# A nanobody against a bacterial LysR family regulator

The target is a bacterial transcriptional regulator of the LysR family, and the sequence used may cover only one domain.

Target sequence: MDNGDGHWENGVADLTDLNAFLQVARSQGFRQAARESGISSSALSDAVKRLEDQLGVRLFNRTTRSVLMTDAGRLLLERTAPAFAEVASALNEVKSSRGRTSG

The binder is a 124-residue nanobody (VHH), numbered sequentially rather than by an antibody scheme.

Starting design: QVQLQESGGGLVQAGGSLRLSCATSTHILKFDFMAWFRQAPGKEREFVAVLATRDGSTDYANSVKNRFTISRDNAKNTVYLQMNSLKPEDTAVYYCAATSGLDSVTDPDDYANWGQGTQVTVSS

The two are predicted to dock like this:
Amino acid sequence: MDNGDGHWENGVADLTDLNAFLQVARSQGFRQAARESGISSSALSDAVKRLEDQLGVRLFNRTTRSVLMTDAGRLLLERTAPAFAEVASALNEVKSSRGRTSG
Amino acid sequence: QVQLQESGGGLVQAGGSLRLSCATSTHILKFDFMAWFRQAPGKEREFVAVLATRDGSTDYANSVKNRFTISRDNAKNTVYLQMNSLKPEDTAVYYCAATSGLDSVTDPDDYANWGQGTQVTVSS
Repeated sequence: MDNGDGHWENGVADLTDLNAFLQVARSQGFRQAARESGISSSALSDAVKRLEDQLGVRLFNRTTRSVLMTDAGRLLLERTAPAFAEVASALNEVKSSRGRTSG
Repeated sequence: QVQLQESGGGLVQAGGSLRLSCATSTHILKFDFMAWFRQAPGKEREFVAVLATRDGSTDYANSVKNRFTISRDNAKNTVYLQMNSLKPEDTAVYYCAATSGLDSVTDPDDYANWGQGTQVTVSS
């Protein structure tokens, strides 16, 4: 896990926006991601657009026929999804140890 | 709160043409998609045409394909529907709609912003 760039890692909007991207990518669509997350499709789209603007690249091509991930989107997914899974795992480990109250 | 305002509706003879306009209170690129829907009396709102705002791709309901054209003028924050070869079956209230975050662009339930509608009546 690399947390060396505050612009990259710890901007509340950046991290929230990256999570929105991952939710859309994993659900293969904005509507399904909205159902699974409880975040509106519009808010997910806005978050992904902010991330795209910040990175200077498109992560999805949004045509009238499809919403498809770009090569940049696939790269981002491939590089960041394992990191988020590790973070989720670590948080679950902490929650399990707090349930035991080891102190 | 985005405002959409349709105009250009009216009464027209079958075979005639009309151009509808939809002015938005914000820049068109705020949305991912802008679309036209229509609703005839006693029927559900149905898809007519859609424009993807970033790449300019378009799609149309089969019933209007080759007769209707969706277009835009970004400087005027306006989307248009050119309707040619109009038929009595095209009689409806036409609605402009805009949204972001769609997987399907033809479902009215996926559109978050709507205009008030403009009546188009095509007489025989």

The site spans the target's helical residues Phe30 and Arg31, a helical stretch from Ser41 to Asp53, and a strand-and-loop segment from Arg58 to Val67. All structures and binding outcomes here are computed predictions, not measurements. Each candidate is built on the running best and compared with it.

## The Arg62–Val67 segment and its neighbours

The first candidate, Phe33Tyr in CDR1 with Leu102Ser in CDR3, ranks better and becomes the running best. Phe33 lies against the target's Arg62 and Thr63, whereas tyrosine adds a hydroxyl and hydrogen-bonds to the Thr63 backbone. Leu102 only grazes the target's Phe30 and Val67, and serine has no lasting contact. The new bond plausibly helps, but neither change is isolated.

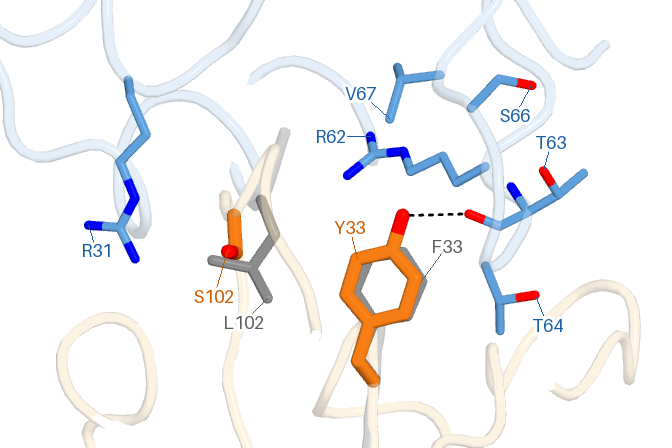
Phe33Tyr and Leu102Ser near the target's Arg62, Thr63 and Val67, with old side chains gray, new ones orange and target residues blue. Dashes in these pictures mark polar contacts in a single prediction; some don't hold up in repeat predictions, and the text doesn't count them.

Ser57Tyr in CDR2 with Gly101Ser in CDR3 gives a much poorer predicted binder, with no reliable placement on the target. Ser57 normally hydrogen-bonds to the backbone of the target's Thr64, and Gly101 uses its own backbone to bond to the target's Ser41. Either spot may lack room for more atoms.

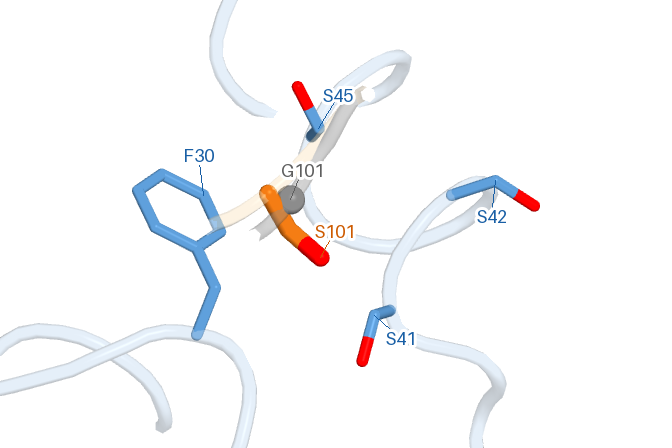
Gly101Ser beside the target's Ser41, Ser42 and Ser45.

Pairing Asp32Tyr in CDR1 with Leu51Ile in CDR2 ranks far worse, and the binding mode is uncertain. Asp32 hydrogen-bonds to the target's Ser45 and forms salt bridges with its Lys49 and Arg62, while Leu51 merely brushes its Thr64. Losing an acid between two positive groups is the likelier cause.

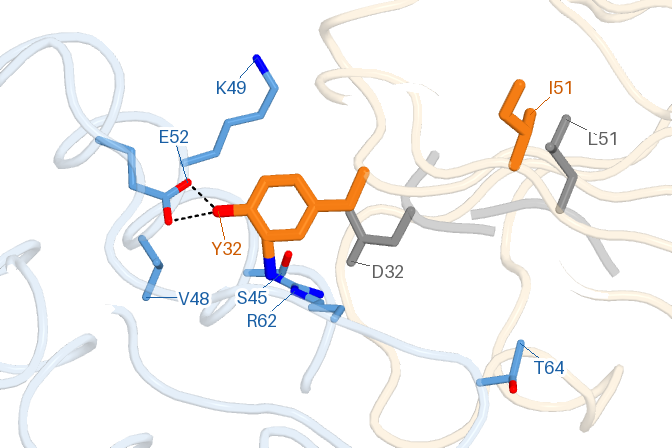
Asp32Tyr and Leu51Ile with the target's Ser45, Lys49, Arg62 and Thr64.

## CDR3 near Phe30 and Ser41

Asp103Glu, alone in CDR3, is predicted to stabilize the complex and is carried forward. Both acids hydrogen-bond to the backbone of the target's Phe30 and Arg31 and rest against its Gly29 and Phe30. Glutamate trades packing on Arg31 for packing on Val67. Its extra methylene probably lets it fill more of the site while keeping those bonds.

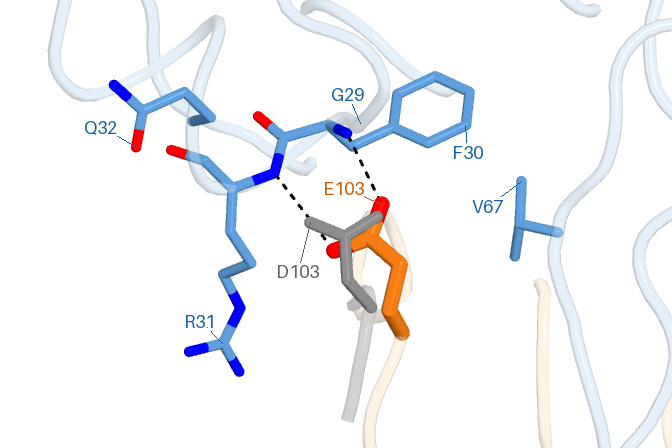
Asp103Glu among the target's Gly29, Phe30, Arg31 and Val67.

With Ser100Gly in CDR3, the design is expected to be a weaker binder. Serine sits against the target's Ser42, and glycine replaces that contact with backbone hydrogen bonds to Ser41 and Ser42. These may not make up for the lost packing and a more flexible loop.

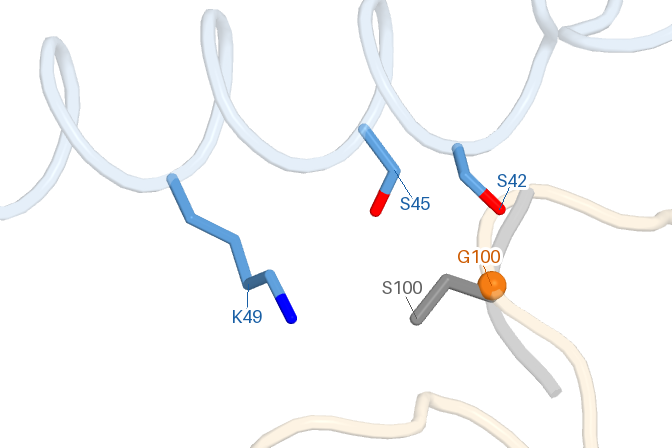
Ser100Gly near the target's Ser42 and Ser45.

Gly101Ala with Ser102Arg, both in CDR3, is predicted to destabilize the complex greatly and yields no dependable model of it. Before the changes, Gly101 bonds to the target's Ser41, and Ser102 skims its Arg31 and Val67. Even a methyl might crowd position 101, or the new arginine might be repelled by Arg31.

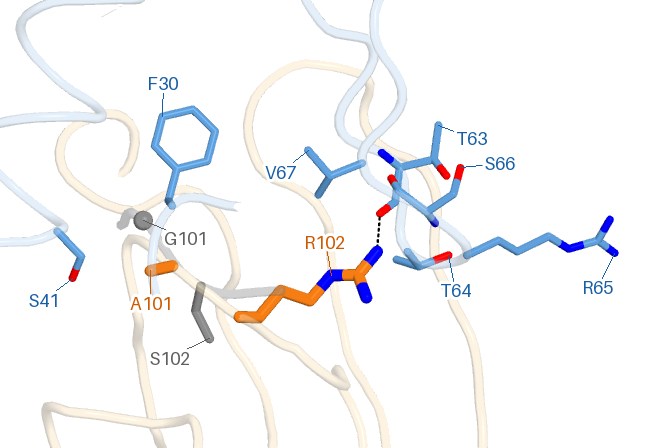
Gly101Ala and Ser102Arg near the target's Phe30, Ser41 and Val67.

## Thr63, Thr64 and Arg31

The CDR2 pair Ser57Leu and Thr58Asp ranks much worse, leaving the nanobody's position unresolved. Both original residues hydrogen-bond to the target's Thr64. Leucine cannot form serine's side-chain bond and, like tyrosine earlier, is bulkier, though the aspartate could also contribute.

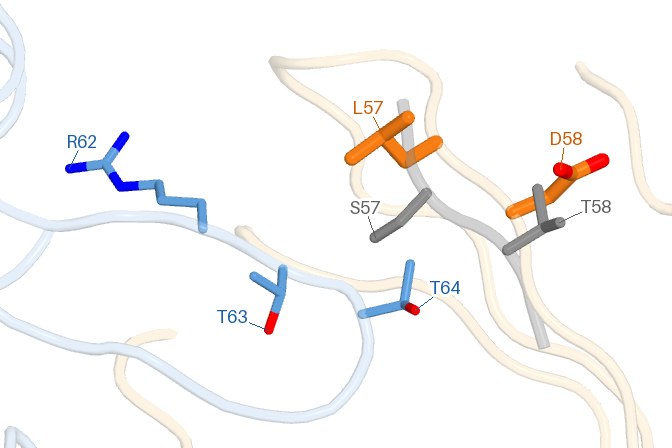
Ser57Leu and Thr58Asp beside the target's Thr63 and Thr64.

Asp55Glu in CDR2 with Ser102Glu in CDR3 ranks about level, so the running best stands. Either acid at 55 leans on the target's Thr63, and Glu102 turns a faint contact into packing and a salt bridge with the target's Arg31. That gain may be cancelled by the loss of hydrogen bonds from the binder's Thr58 to Thr64 and from its Glu103 to the Arg31 backbone.

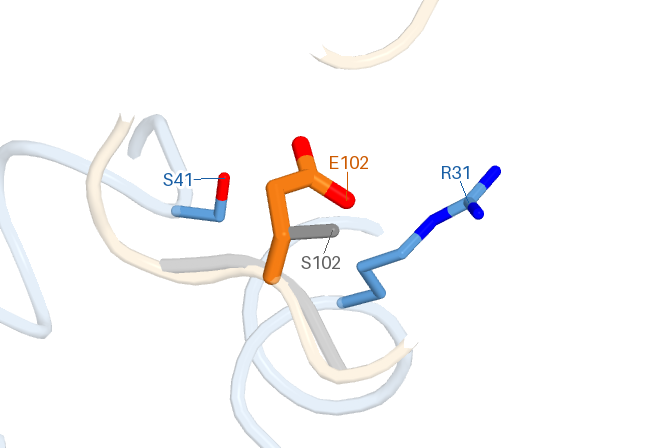
Ser102Glu near the target's Arg31 and Ser41.

Tyr33Trp in CDR1 makes a far poorer predicted binder. Tryptophan still hydrogen-bonds to the backbone of the target's Thr63, but its packing moves from Thr63 to Arg62 and Val67, suggesting that the larger ring shifts the fit. The binder's Thr58 and Glu103 lose the same bonds as in the previous candidate, so those losses alone do not explain the drop.

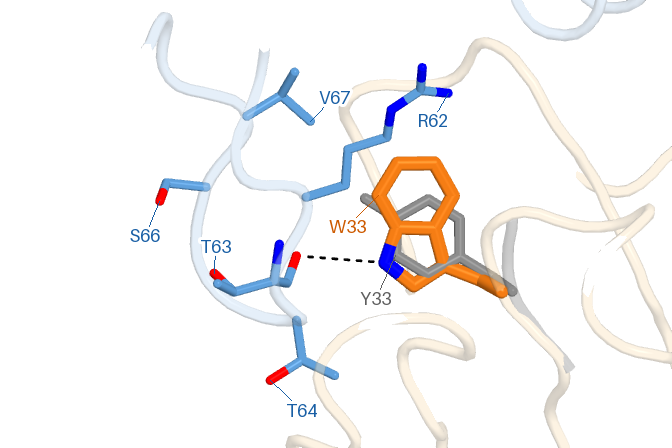
Tyr33Trp against the target's Arg62, Thr63 and Val67.

Val105Pro and Asp110Glu, together in CDR3, give a design expected to be a stronger binder, and it becomes the running best. Proline, like valine, rests on the target's Thr64. Glu110 keeps aspartate's salt bridge with the target's Arg31 and also packs against it. A stiffer loop, a longer reach or both could be responsible.

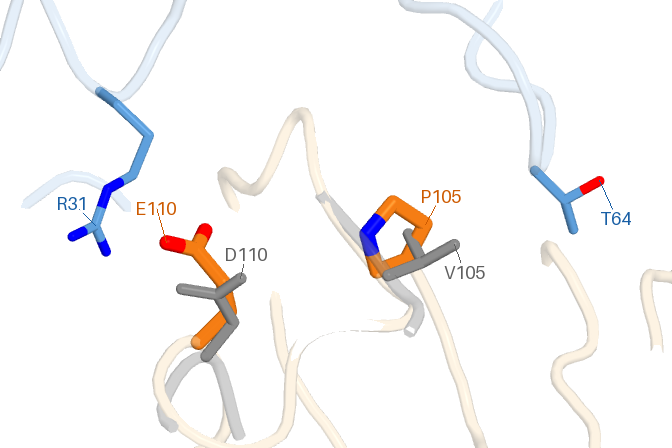
Val105Pro and Asp110Glu with the target's Thr64 and Arg31.

## CDR1 near Asp46 and Lys49

Leu29Val in CDR1 with Asp55Glu in CDR2 leaves the ranking essentially unchanged and is not kept. Residue 29 stays at the fringe of the target's Lys49, and residue 55 stays against its Thr63. The binder's Lys30 loses a salt bridge with the target's Asp46, at no evident cost.

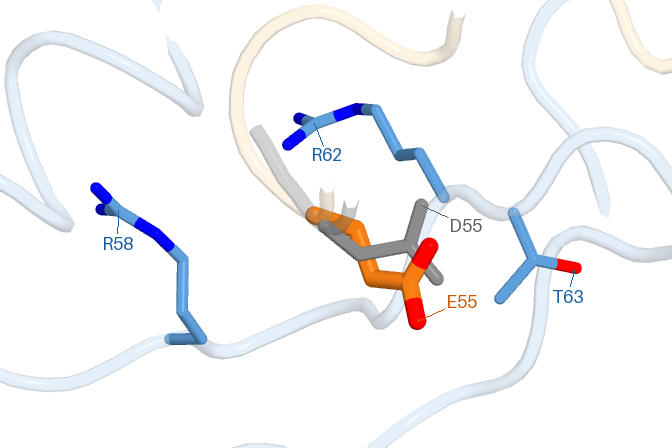
Asp55Glu near the target's Arg58, Arg62 and Thr63.

Asp32Glu with Tyr33Lys, both in CDR1, is predicted to destabilize the complex severely, and no trustworthy arrangement emerges. Glutamate keeps the charge but may be too long for aspartate's fit among the target's Ser45, Lys49 and Arg62. Lysine removes the ring that lies on the target's Thr63 and brings positive charge near Arg62.

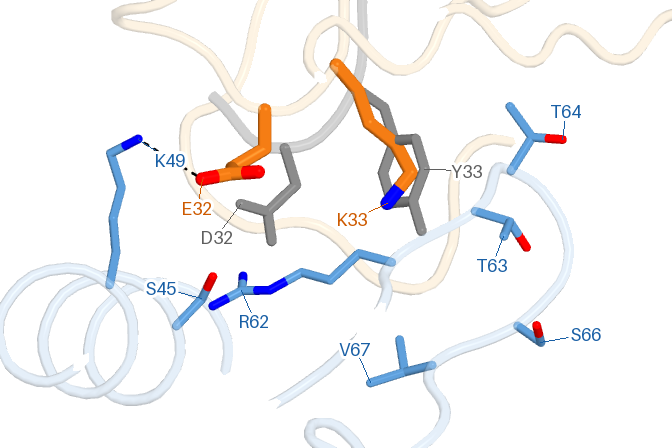
Asp32Glu and Tyr33Lys with the target's Ser45, Lys49, Arg62 and Thr63.

Lys30Asp in CDR1 is about as good a predicted binder as the running best, which stays. Lysine's salt bridge with the target's Asp46 and backbone hydrogen bond to its Lys49 give way to glancing contacts. Since even a charge reversal is tolerated, that bridge appears to contribute little.

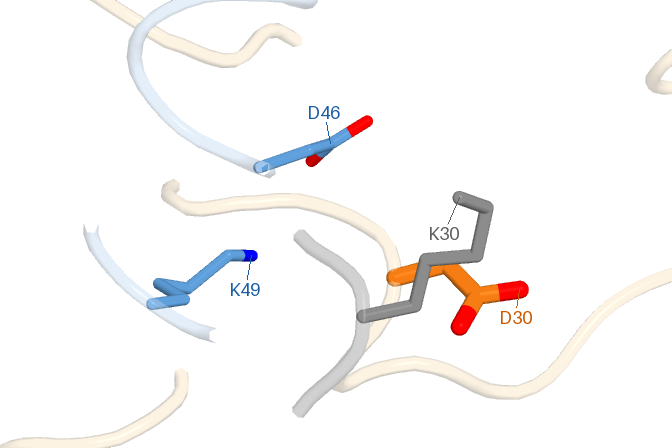
Lys30Asp beside the target's Asp46 and Lys49.

## Across the CDR loops

Thr99Val, near the start of CDR3, ranks far worse. Neither residue holds a contact with the target, so the contacts offer no explanation. Valine has threonine's shape without its hydroxyl, which might help support the loop.

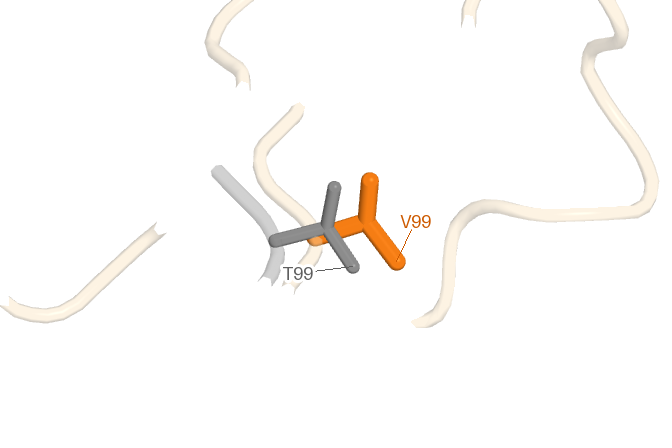
Thr99Val, with no target residue close enough to be drawn.

Reverting two positions, Tyr33Phe in CDR1 and Pro105Val in CDR3, produces a design expected to be a much weaker binder. Phenylalanine lies against the target's Arg62, Thr63 and Thr64 but lacks the bond to the Thr63 backbone, while valine still meets Thr64. The missing hydroxyl and a looser CDR3 are both possible causes.

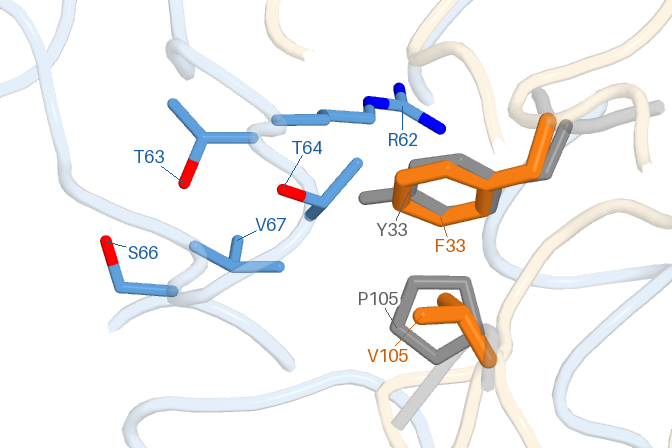
Tyr33Phe and Pro105Val along the target's Arg62, Thr63 and Thr64.

Phe31Asp in CDR1 with Ser102Pro in CDR3 is a much poorer predicted binder. Residue 31 loses its slight touch on the target's Lys49, and residue 102 still only grazes its Val67. Elsewhere, the binder's Tyr33 gains packing on Arg62 and Val67, and its Pro105 on Arg65. Its Ala52 and Asp55 leave Thr63, and its Lys30 loses Asp46. Such scattered shifts suggest altered loop shapes.

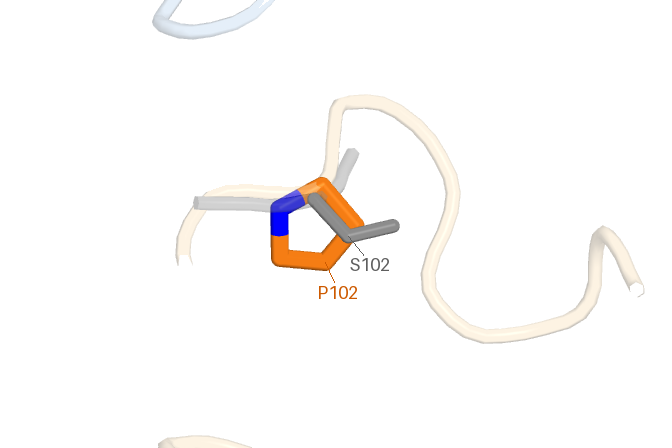
Ser102Pro, with no target residue near enough to be shown.

Tyr33His in CDR1 with Asp55Gln in CDR2 ranks much worse, and the nanobody cannot be placed with confidence. Both original residues lie against the target's Thr63. Histidine may be too short for tyrosine's hydrogen bond, and glutamine removes a negative charge near a basic stretch of the target.

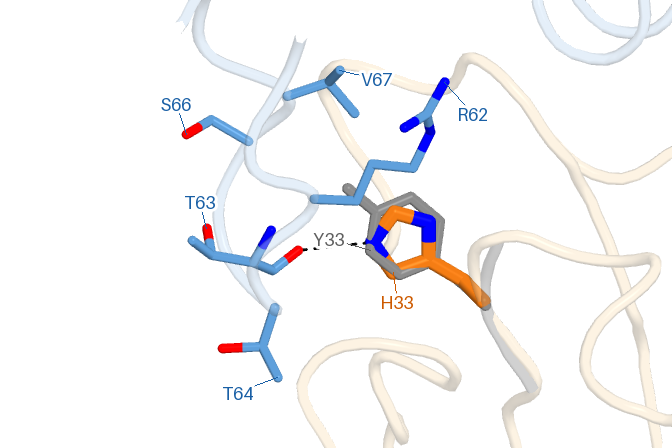
Tyr33His near the target's Arg62, Thr63 and Thr64.

Arg54Thr in CDR2 with Ser100Ala in CDR3 is predicted to destabilize the complex markedly. Arg54 rests on the target's Lys49 and Arg58 and, despite the like charge nearby, forms salt bridges with its Glu52 and Asp53. Threonine only brushes the target's Arg62. Ala100 keeps serine's packing on the target's Ser42, and the binder's Phe31 gains a backbone bond to Lys49. The lost bridges are the obvious suspect, though Ser100's hydroxyl may matter too.

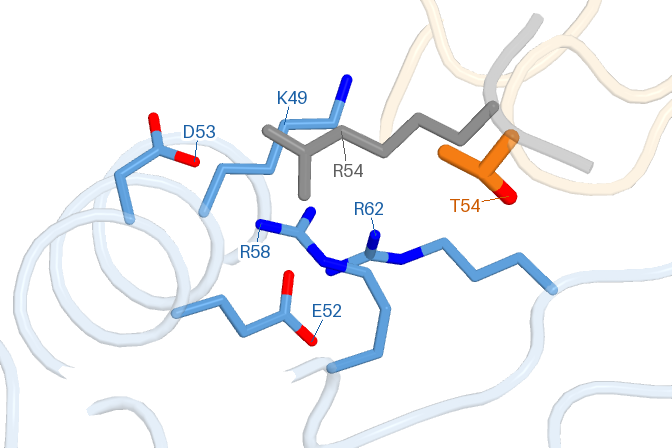
Arg54Thr among the target's Lys49, Glu52, Asp53, Arg58 and Arg62.

## What the target wants from a binder

The best design carries Phe33Tyr, Leu102Ser, Asp103Glu, Val105Pro and Asp110Glu. It ranks far better than the start, and its predicted interface is moderately confident.

Final design: QVQLQESGGGLVQAGGSLRLSCATSTHILKFDYMAWFRQAPGKEREFVAVLATRDGSTDYANSVKNRFTISRDNAKNTVYLQMNSLKPEDTAVYYCAATSGSESPTDPDEYANWGQGTQVTVSS

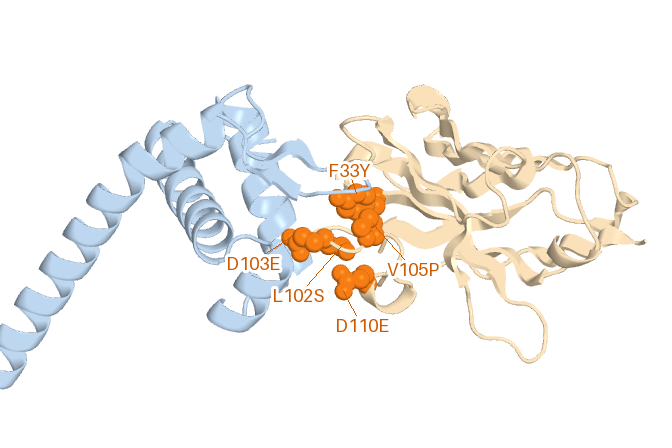
The whole final complex, with the target pale blue, the binder pale orange and side chains that differ from the start as orange spheres.

The predictions favor acids facing the target's basic residues and backbone: Asp32 between Lys49 and Arg62, Glu103 at the Phe30–Arg31 backbone, and Glu110 on Arg31. They favor the binder's Arg54 opposite the target's Glu52 and Asp53. Around the target's Thr63 and Thr64, they favor Tyr33, which combines a single ring with a hydroxyl, a small polar Ser57 beside Thr58, and Pro105. Much of this rests on paired changes, and only Glu103 is isolated as a gain.

In CDR3, the predictions favor keeping Thr99, Ser100 and Gly101. There is more latitude at the binder's 29, 30 and 55, and 102 tolerates serine or glutamate. The clearest changes to avoid are tryptophan at 33, valine at 99 and glycine at 100. Bulk at 32, 57 or 101 and loss of Arg54 also look risky, and an added hydrogen bond or salt bridge does not by itself improve predicted binding.